# A nanobody against a TetR family regulator

The target was a TetR family transcriptional regulator from Pseudomonadota, possibly a single domain of it. The site was a largely helical surface, with hydrophobic side chains bordered by charged ones.

Target sequence: MEISDLLRHRIIKSRMAQRTEKADEAATDLWAQMAVQIISIVGEDGFNSLYARSVFLTQSAFPWLVAGLVSAQNDRQFLELKTSLEGQTPAEASAANSLLLITFTDILAALIGEQLTTNVLRSAWDIDAAGSLGEELINV

Starting nanobody: QVQLQESGGGLVQAGGSLRLSCAASGSTSGILSMGWYRQAPGKQREFVAISLRGGTIEAGSVKGRFTISRDNAKNTVYLQMNSLEPEDTAVYYCNVANLFGGYWGQGTQVTVSA

The predicted pose of the binder on its target:
């Protein structure tokens, strides 16, 4: 069966839509939850490389987005993201973080496959336990 | 590389409508986003709308009046602009992003007269 990236992209859009007024907090929560799972698969250096590349690419459309510094113990990456998003309108912050998440997960899916990538997001963001997004996708 | 061709700008009276188009050609596989930005004289470039594969987002200032849409077969993004106001006067730029970088069009002028 052909595996589509549409589910992954709809999950990202739905998660960003749930907390539009606090896009900076939504972004840091989503990234922190996702990073735990992804580091276990590709390592901390792998995560930081993908993240830095994704920020660089996203800055094309959103030049105000702050690039994270690559370091072995960089546990401040999401603070810089949060700060840059705080300075923007909710719609623009949501658009920027949505593109950043899509970019990162497209690169990750190219490395580890679409099915594993989507399952990591569902697990990290507790989508099946929450039930509402899964029910929406199943019914449509 | 991606080449962008914008069209559809022009002069319109307040309350009128325009439809902008941006066609992408070249290395168009793997496009992540297609979007519209605008820059009025003396102001910074401003986000207007973006089309992602999972959906669209419009800036609050244009939500309800502007609609972004995408024809994936033609690698073309559209901006339908309704109920135009003089404050919408600007050069409108198309942006396309993929995994190799971002690309900007040359811009198309939209002028809304009172």
């Amino acid at each position: 069966m052909e595996i589509s990236d549409l589910l992954r992209h709809r999950i990202i859009k739905s998660r960003m839509a749930q907390r539009t007024e606090k896009a900076d907090e939504a972004a840091t929560d989503l990234w922190a939850q996702m990073a735990v799972q992804i580091i276990s698969i590709v390592g901390e250096d792998g995560f930081n490389s993908l993240y830095a590349r994704s920020v660089f690419l996203t800055q094309s459309a959103f030049p105000w987005l702050v690039a994270g510094l690559v370091s072995a113990q960089n546990d401040r990456q999401f603070l810089e993201l949060k700060t840059s998003l705080e300075g923007q309108t909710p719609a623009e912050a949501s658009a920027a973080n949505s593109l950043l998440l899509i970019t990162f997960t497209d690169i990750l899916a190219a490395l580890i496959g679409e099915q594993l990538t989507t399952n990591v997001l569902r697990s990290a963001w507790d989508i099946d336990a929450a039930g509402s997004l899964g029910e929406e996708l199943i019914n449509v | 590389q991606v080449q962008l061709q914008e069209s559809g700008g022009g002069l319109v009276q307040a309350g009128g409508s325009l439809r902008l188009s941006c066609a992408a050609s070249g290395s168009t596989s793997g496009i992540l986003s297609m979007g519209w930005y605008r820059q009025a004289p003396g102001k910074q470039r401003e986000f207007v709308a973006i089309s992602l594969r999972g959906g669209t987002i419009e800036a609050g200032s244009v939500k309800g009046r502007f609609t972004i849409s995408r024809d994936n077969a033609k690698n073309t993004v559209y901006l339908q602009m309704n109920s135009l106001e003089p404050e919408d006067t600007a050069v409108y730029y198309c942006n396309v992003a993929n995994l190799f970088g971002g690309y900007w069009g040359q811009g198309t002028q939209v002028t809304v007269s009172a």

Everything said here about structures and binding comes from computed predictions rather than measurements. Numbering is sequential along each chain, not an antibody scheme.

In the starting model, the nanobody's framework residues Y37 and F47 lay against target A61 and F62, respectively. CDR2 reached from target L99 and I102 to the N-terminal helix, while CDR1 touched target T103 and D106, and CDR3 met I107. Each candidate carried mutations in the nanobody and was compared with the parent sequence, the best design up to that point.

## The CDR2 loop

L52V/T56W was computed to be strongly unfavorable. Nanobody L52 had rested on target S98, L99 and I102, and the backbone of T56 had hydrogen-bonded to target K13. With one side chain shortened and the other greatly enlarged, no reliable pose emerged, and either could have been responsible.

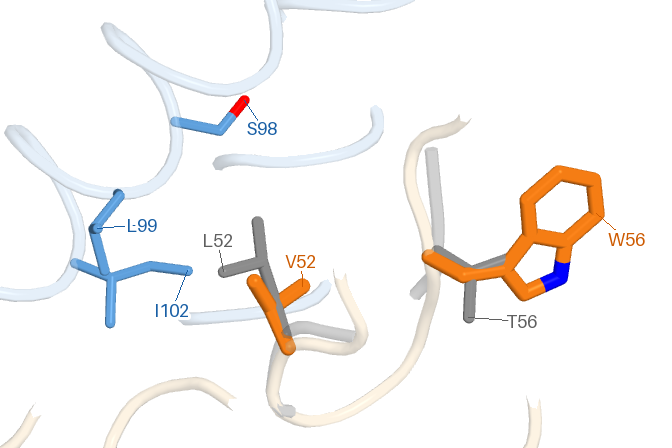
L52V/T56W laid onto the parent pose near target S98, L99 and I102, with old side chains gray, new ones orange and target residues blue. Dashes in these pictures mark polar contacts in a single prediction; the text goes by what most predictions agree on, which may be fewer bonds.

L52Y alone gave a large predicted loss. The nanobody again could not be placed with confidence, suggesting that the space leucine occupied against target L99 and I102 did not suit a long, rigid aromatic ring.

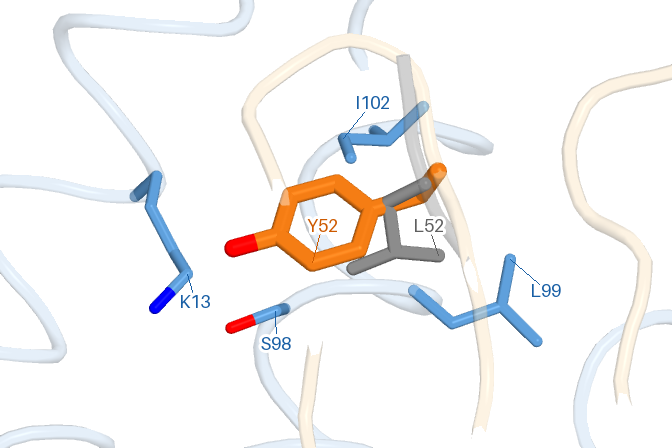
L52Y laid onto the parent pose beside target K13, S98, L99 and I102.

G54V brought a large predicted gain. Glycine had only grazed target H9, R10 and K13, whereas valine packed against all three. Arginine and lysine have greasy stems beneath their charges, which valine probably covered. Nearby contacts shifted too: nanobody L99 gained target D106, L32 lost it, and L52 left target S98. This candidate became the parent sequence.

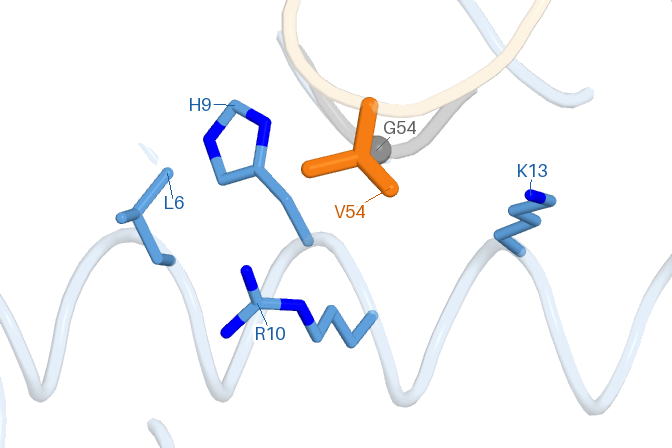
G54V among target L6, H9, R10 and K13.

## CDR1 and position 99, alongside CDR2

S33V/L52I was computed to be highly unfavorable. Nanobody S33 in CDR1 had only brushed target L99, beside L52, and the candidate had no dependable pose. Two beta-branched side chains may have crowded that spot, though neither was tested alone.

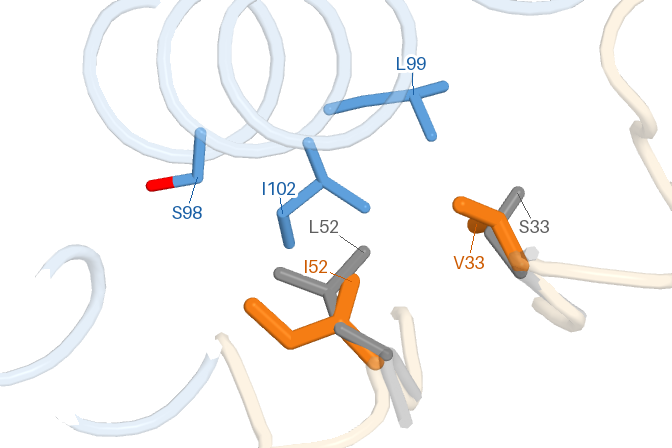
S33V/L52I laid onto the parent pose near target S98, L99 and I102.

For S33V/L99Y, the predicted loss was also large. Nanobody L99 in CDR3 had packed against target D106 and I107, with a backbone hydrogen bond to target R53. No convincing complex formed, and the shared S33V made position 33 a suspect without clearing the tyrosine.

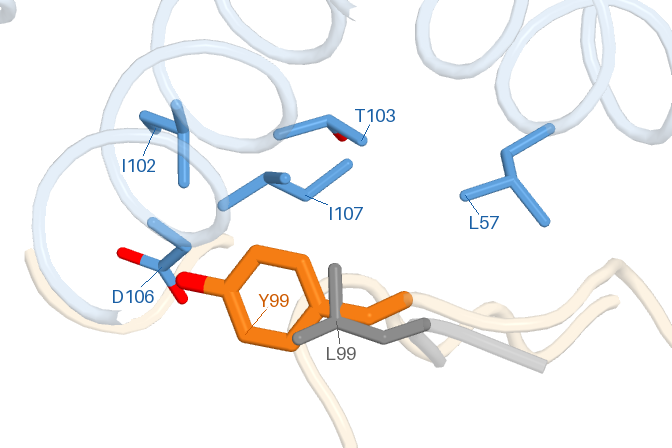
L99Y laid onto the parent pose among target L57, I102, T103, D106 and I107.

S33G/V54S came out as strongly unfavorable in the computation. G33 made no stable target contact, while S54 kept target H9 and K13 but lost R10. A small polar serine plausibly covered that helix less well than valine, although glycine may also have loosened CDR1.

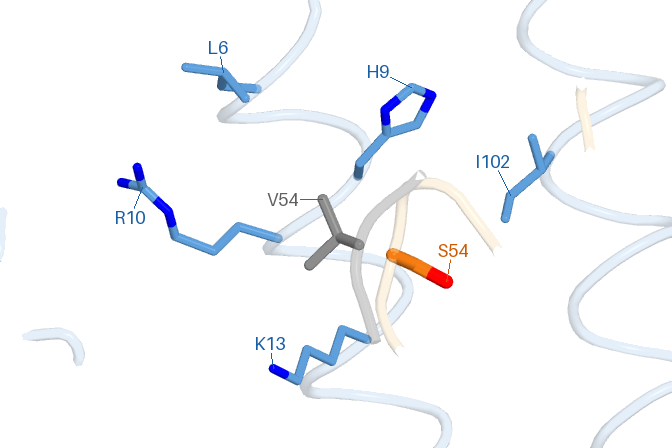
V54S beside target L6, H9, R10, K13 and I102.

L99F produced a large predicted loss. Phenylalanine kept leucine's packing on target D106 and I107 and its backbone bond to target R53. Only a contact between nanobody I57 and target S94 disappeared, so the contacts did not explain the size of the drop.

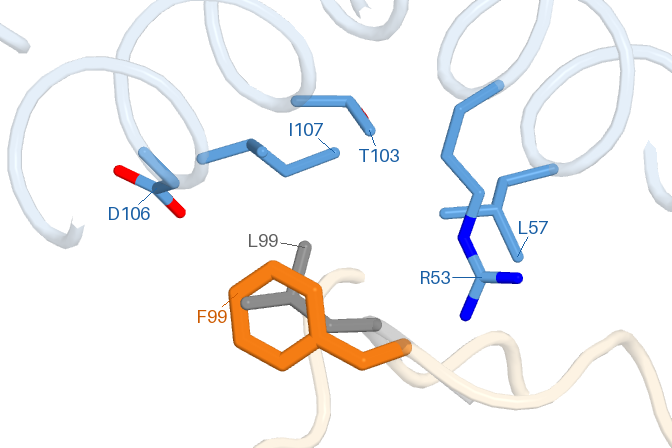
L99F with target R53, L57, T103, D106 and I107.

L52V/V54E was computed to be very unfavorable. Glutamate might seem a natural partner for target R10 and K13, but the pose became uncertain. It replaced valine's hydrophobic packing just as the leucine against target I102 was shortened, so the charge could not be judged separately.

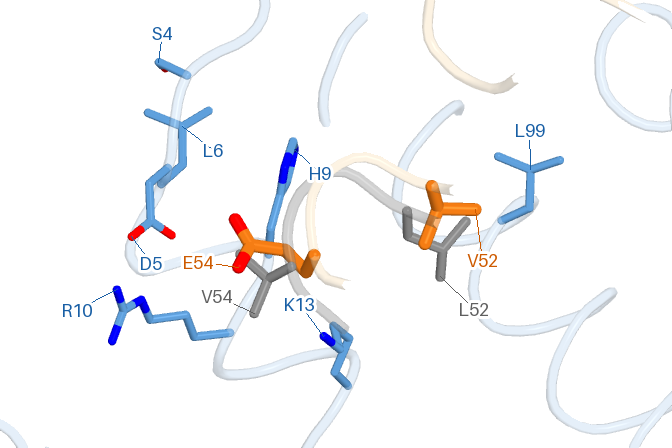
L52V/V54E near target D5, H9, R10, K13 and L99.

L32H/L99R yielded a predicted gain. Nanobody L32 had simply packed on target T103; histidine hydrogen-bonded to it and packed on I102. R99 gave up the backbone bond to target R53 but extended across D106 and I107 to A110. Its positive charge may have suited the acidic D106, though no salt bridge appeared.

The framework contacts also changed: W104 gained a hydrogen bond to target S60 and packing on A61, and Y37 reached F62. Meanwhile, nanobody I50 left target F62, and L52 left target L99. Neither mutation could take sole credit, and both entered the parent sequence.

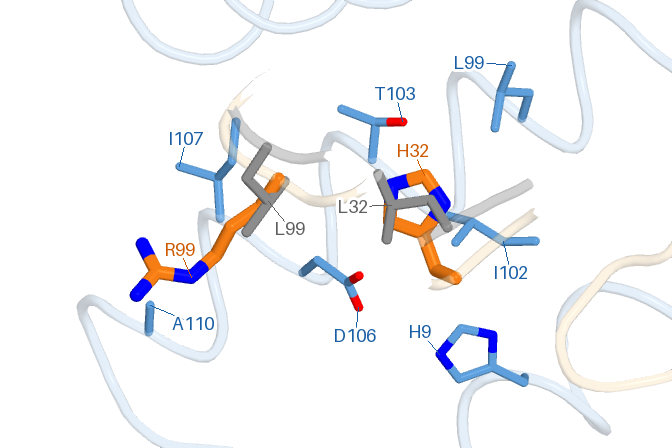
L32H/L99R near target I102, T103, D106, I107 and A110.

## The CDR2 salt bridge and the rim

R53G was computed to be unfavorable. Nanobody R53 had formed a salt bridge with target D5 and packed on H9, whereas glycine merely skimmed S4. Neighboring V54 also lost target H9 and K13, suggesting that the arginine helped hold the loop against this helix.

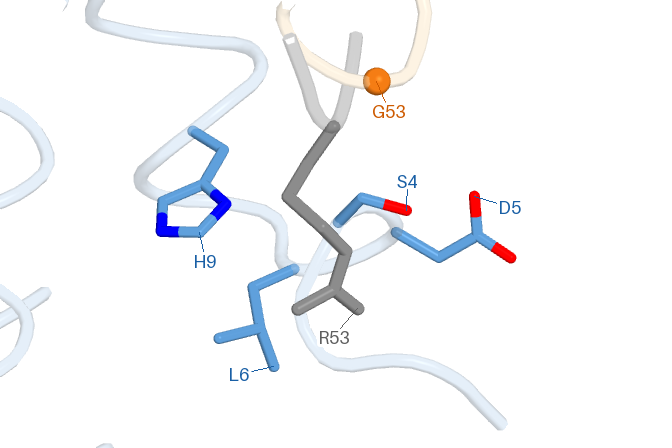
R53G opposite target S4, D5, L6 and H9.

R99K/F100H left the prediction essentially unchanged. Lysine covered target D106, I107 and A110 as arginine had, and histidine, like phenylalanine, hardly touched target R53 and L57. Either long, basic side chain seemed to serve at 99, and the parent sequence was retained.

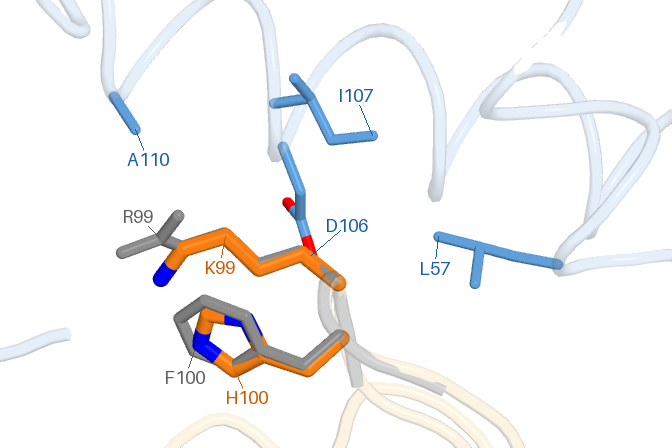
R99K/F100H near target L57, D106, I107 and A110.

I50L was computed to be about neutral and was not kept. Isoleucine had made only glancing contact with target A95 and L99. Leucine settled onto A95, but nanobody I57 lost target S94, perhaps an even trade.

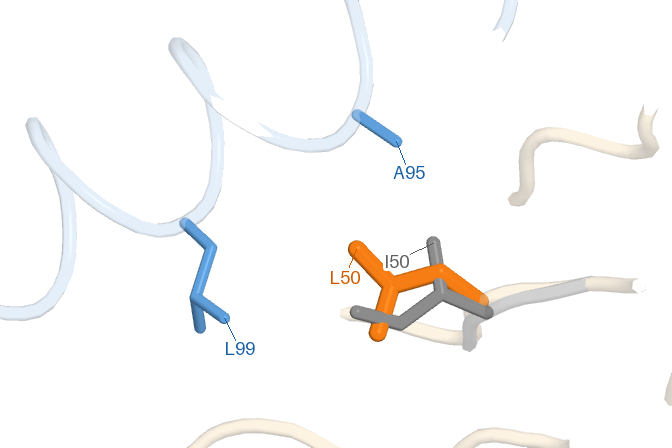
I50L beside target A95 and L99.

With G102D came a large predicted loss. This CDR3 glycine had sat just within reach of target S60, and the aspartate candidate lacked a credible pose. The loop may have needed glycine's flexibility, or had no room for a carboxylate.

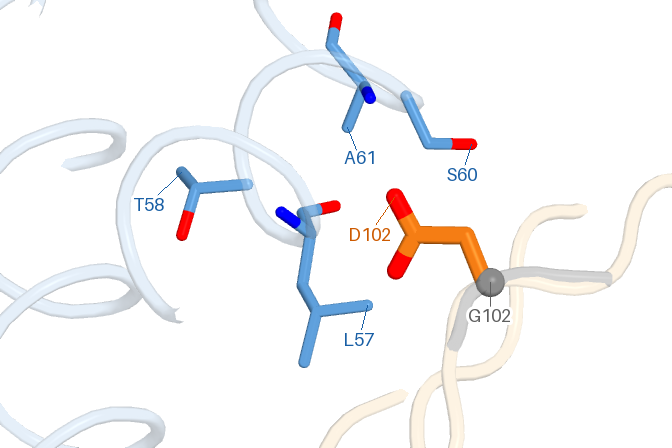
G102D laid onto the parent pose near target L57, T58, S60 and A61.

F100L made no appreciable predicted difference. Phenylalanine had lightly touched target R53 and L57, and leucine grazed only L57. As with histidine, this suggested a peripheral, tolerant position. The parent sequence kept F100.

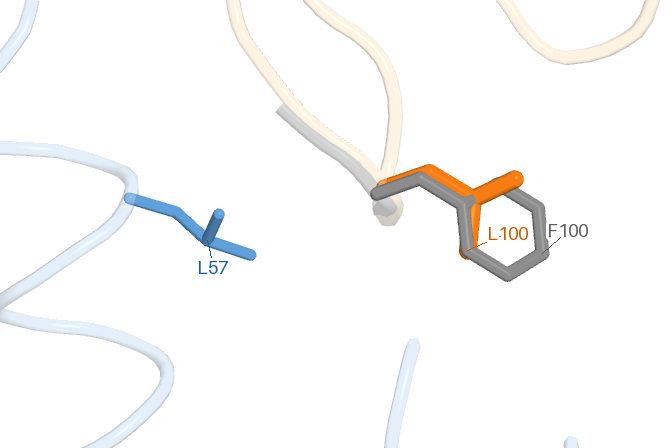
F100L next to target L57.

## Around CDR3

G55I/R99G was computed to be strongly unfavorable. In CDR2, isoleucine turned a faint touch on target K13 into packing on K13 and I102. G99 regained the backbone bond to target R53 but surrendered D106, I107 and A110. Nanobody H32 lost its hydrogen bond, Y37 left target F62, and L52 slid from target I102 to S98 and L99. Removing the arginine was a plausible cause, but G55I may have contributed.

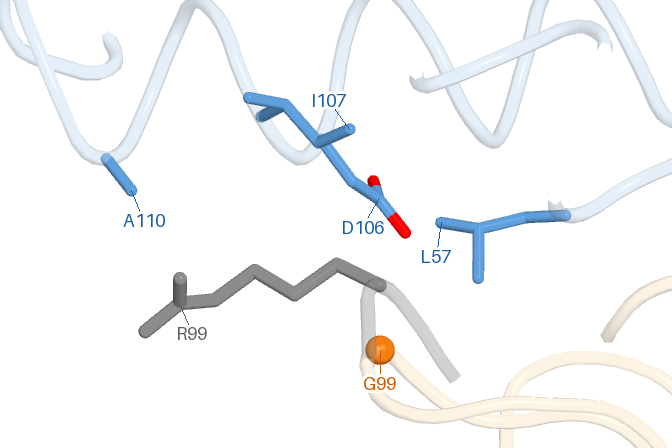
R99G opposite target L57, D106, I107 and A110.

R99Y on its own caused a large predicted loss. Tyrosine retained only target D106, losing I107 and A110. The bond from nanobody H32 to target T103 vanished, as did the contacts of Y37 with target F62 and V54 with R10, although I50 regained F62. Together with L99F, this suggested that aromatic rings fitted here less well than flexible chains.

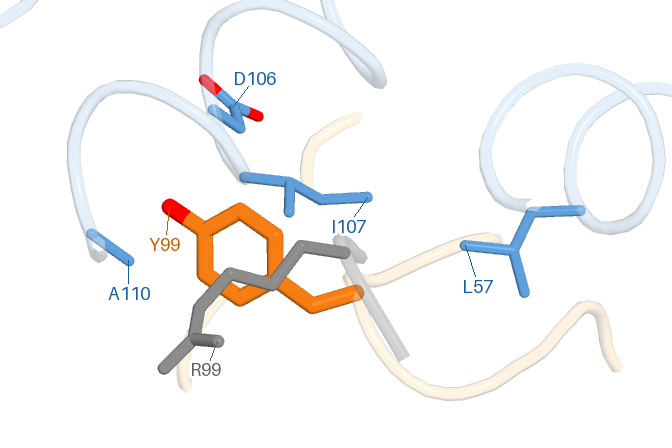
R99Y near target L57, D106, I107 and A110.

N95D/G101L proved highly unfavorable in the prediction. Nanobody N95 had lain at the edge of target S60 and A61, and G101 at the edge of L57. With no trustworthy pose, the new charge and the loss of a loop glycine remained equally plausible explanations.

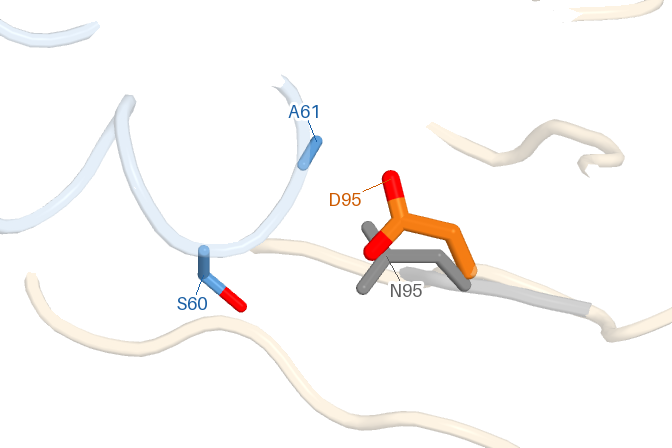
N95D laid onto the parent pose beside target S60 and A61.

## The assembled interface

The best design carried L32H/G54V/L99R, with a confidently modelled interface and a large predicted gain over the start.

Final nanobody: QVQLQESGGGLVQAGGSLRLSCAASGSTSGIHSMGWYRQAPGKQREFVAISLRVGTIEAGSVKGRFTISRDNAKNTVYLQMNSLEPEDTAVYYCNVANRFGGYWGQGTQVTVSA

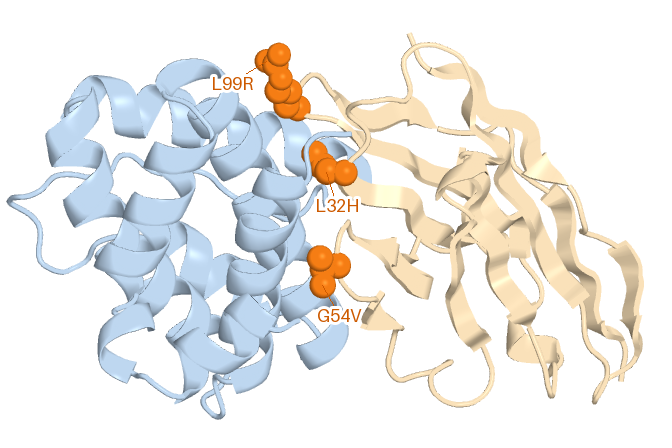
The whole final complex, with the target pale blue, the nanobody pale orange and side chains that differ from the start as orange spheres.

Against the target's N-terminal helix, the predictions favor arginine at nanobody position 53 to pair with D5, and a compact hydrophobic valine at 54 to cover H9, R10 and K13. Along target I102 to A110, they favor leucine at 52 and the pairing of a hydrogen-bonding histidine at 32 with a long, basic residue at 99. Nanobody Y37, F47 and W104 supply aromatic packing around target A61 and F62, and I57 covers A91, S94 and A95, though these four were never varied.

Positions 50 and 100 tolerated the substitutions tried, without predicted benefit. The predictions argue against aromatics at 52 or 99, glycine at 53 and aspartate at 102. Changes at 33, 55, 56, 95 and 101 also call for caution, though they were only tested in pairs.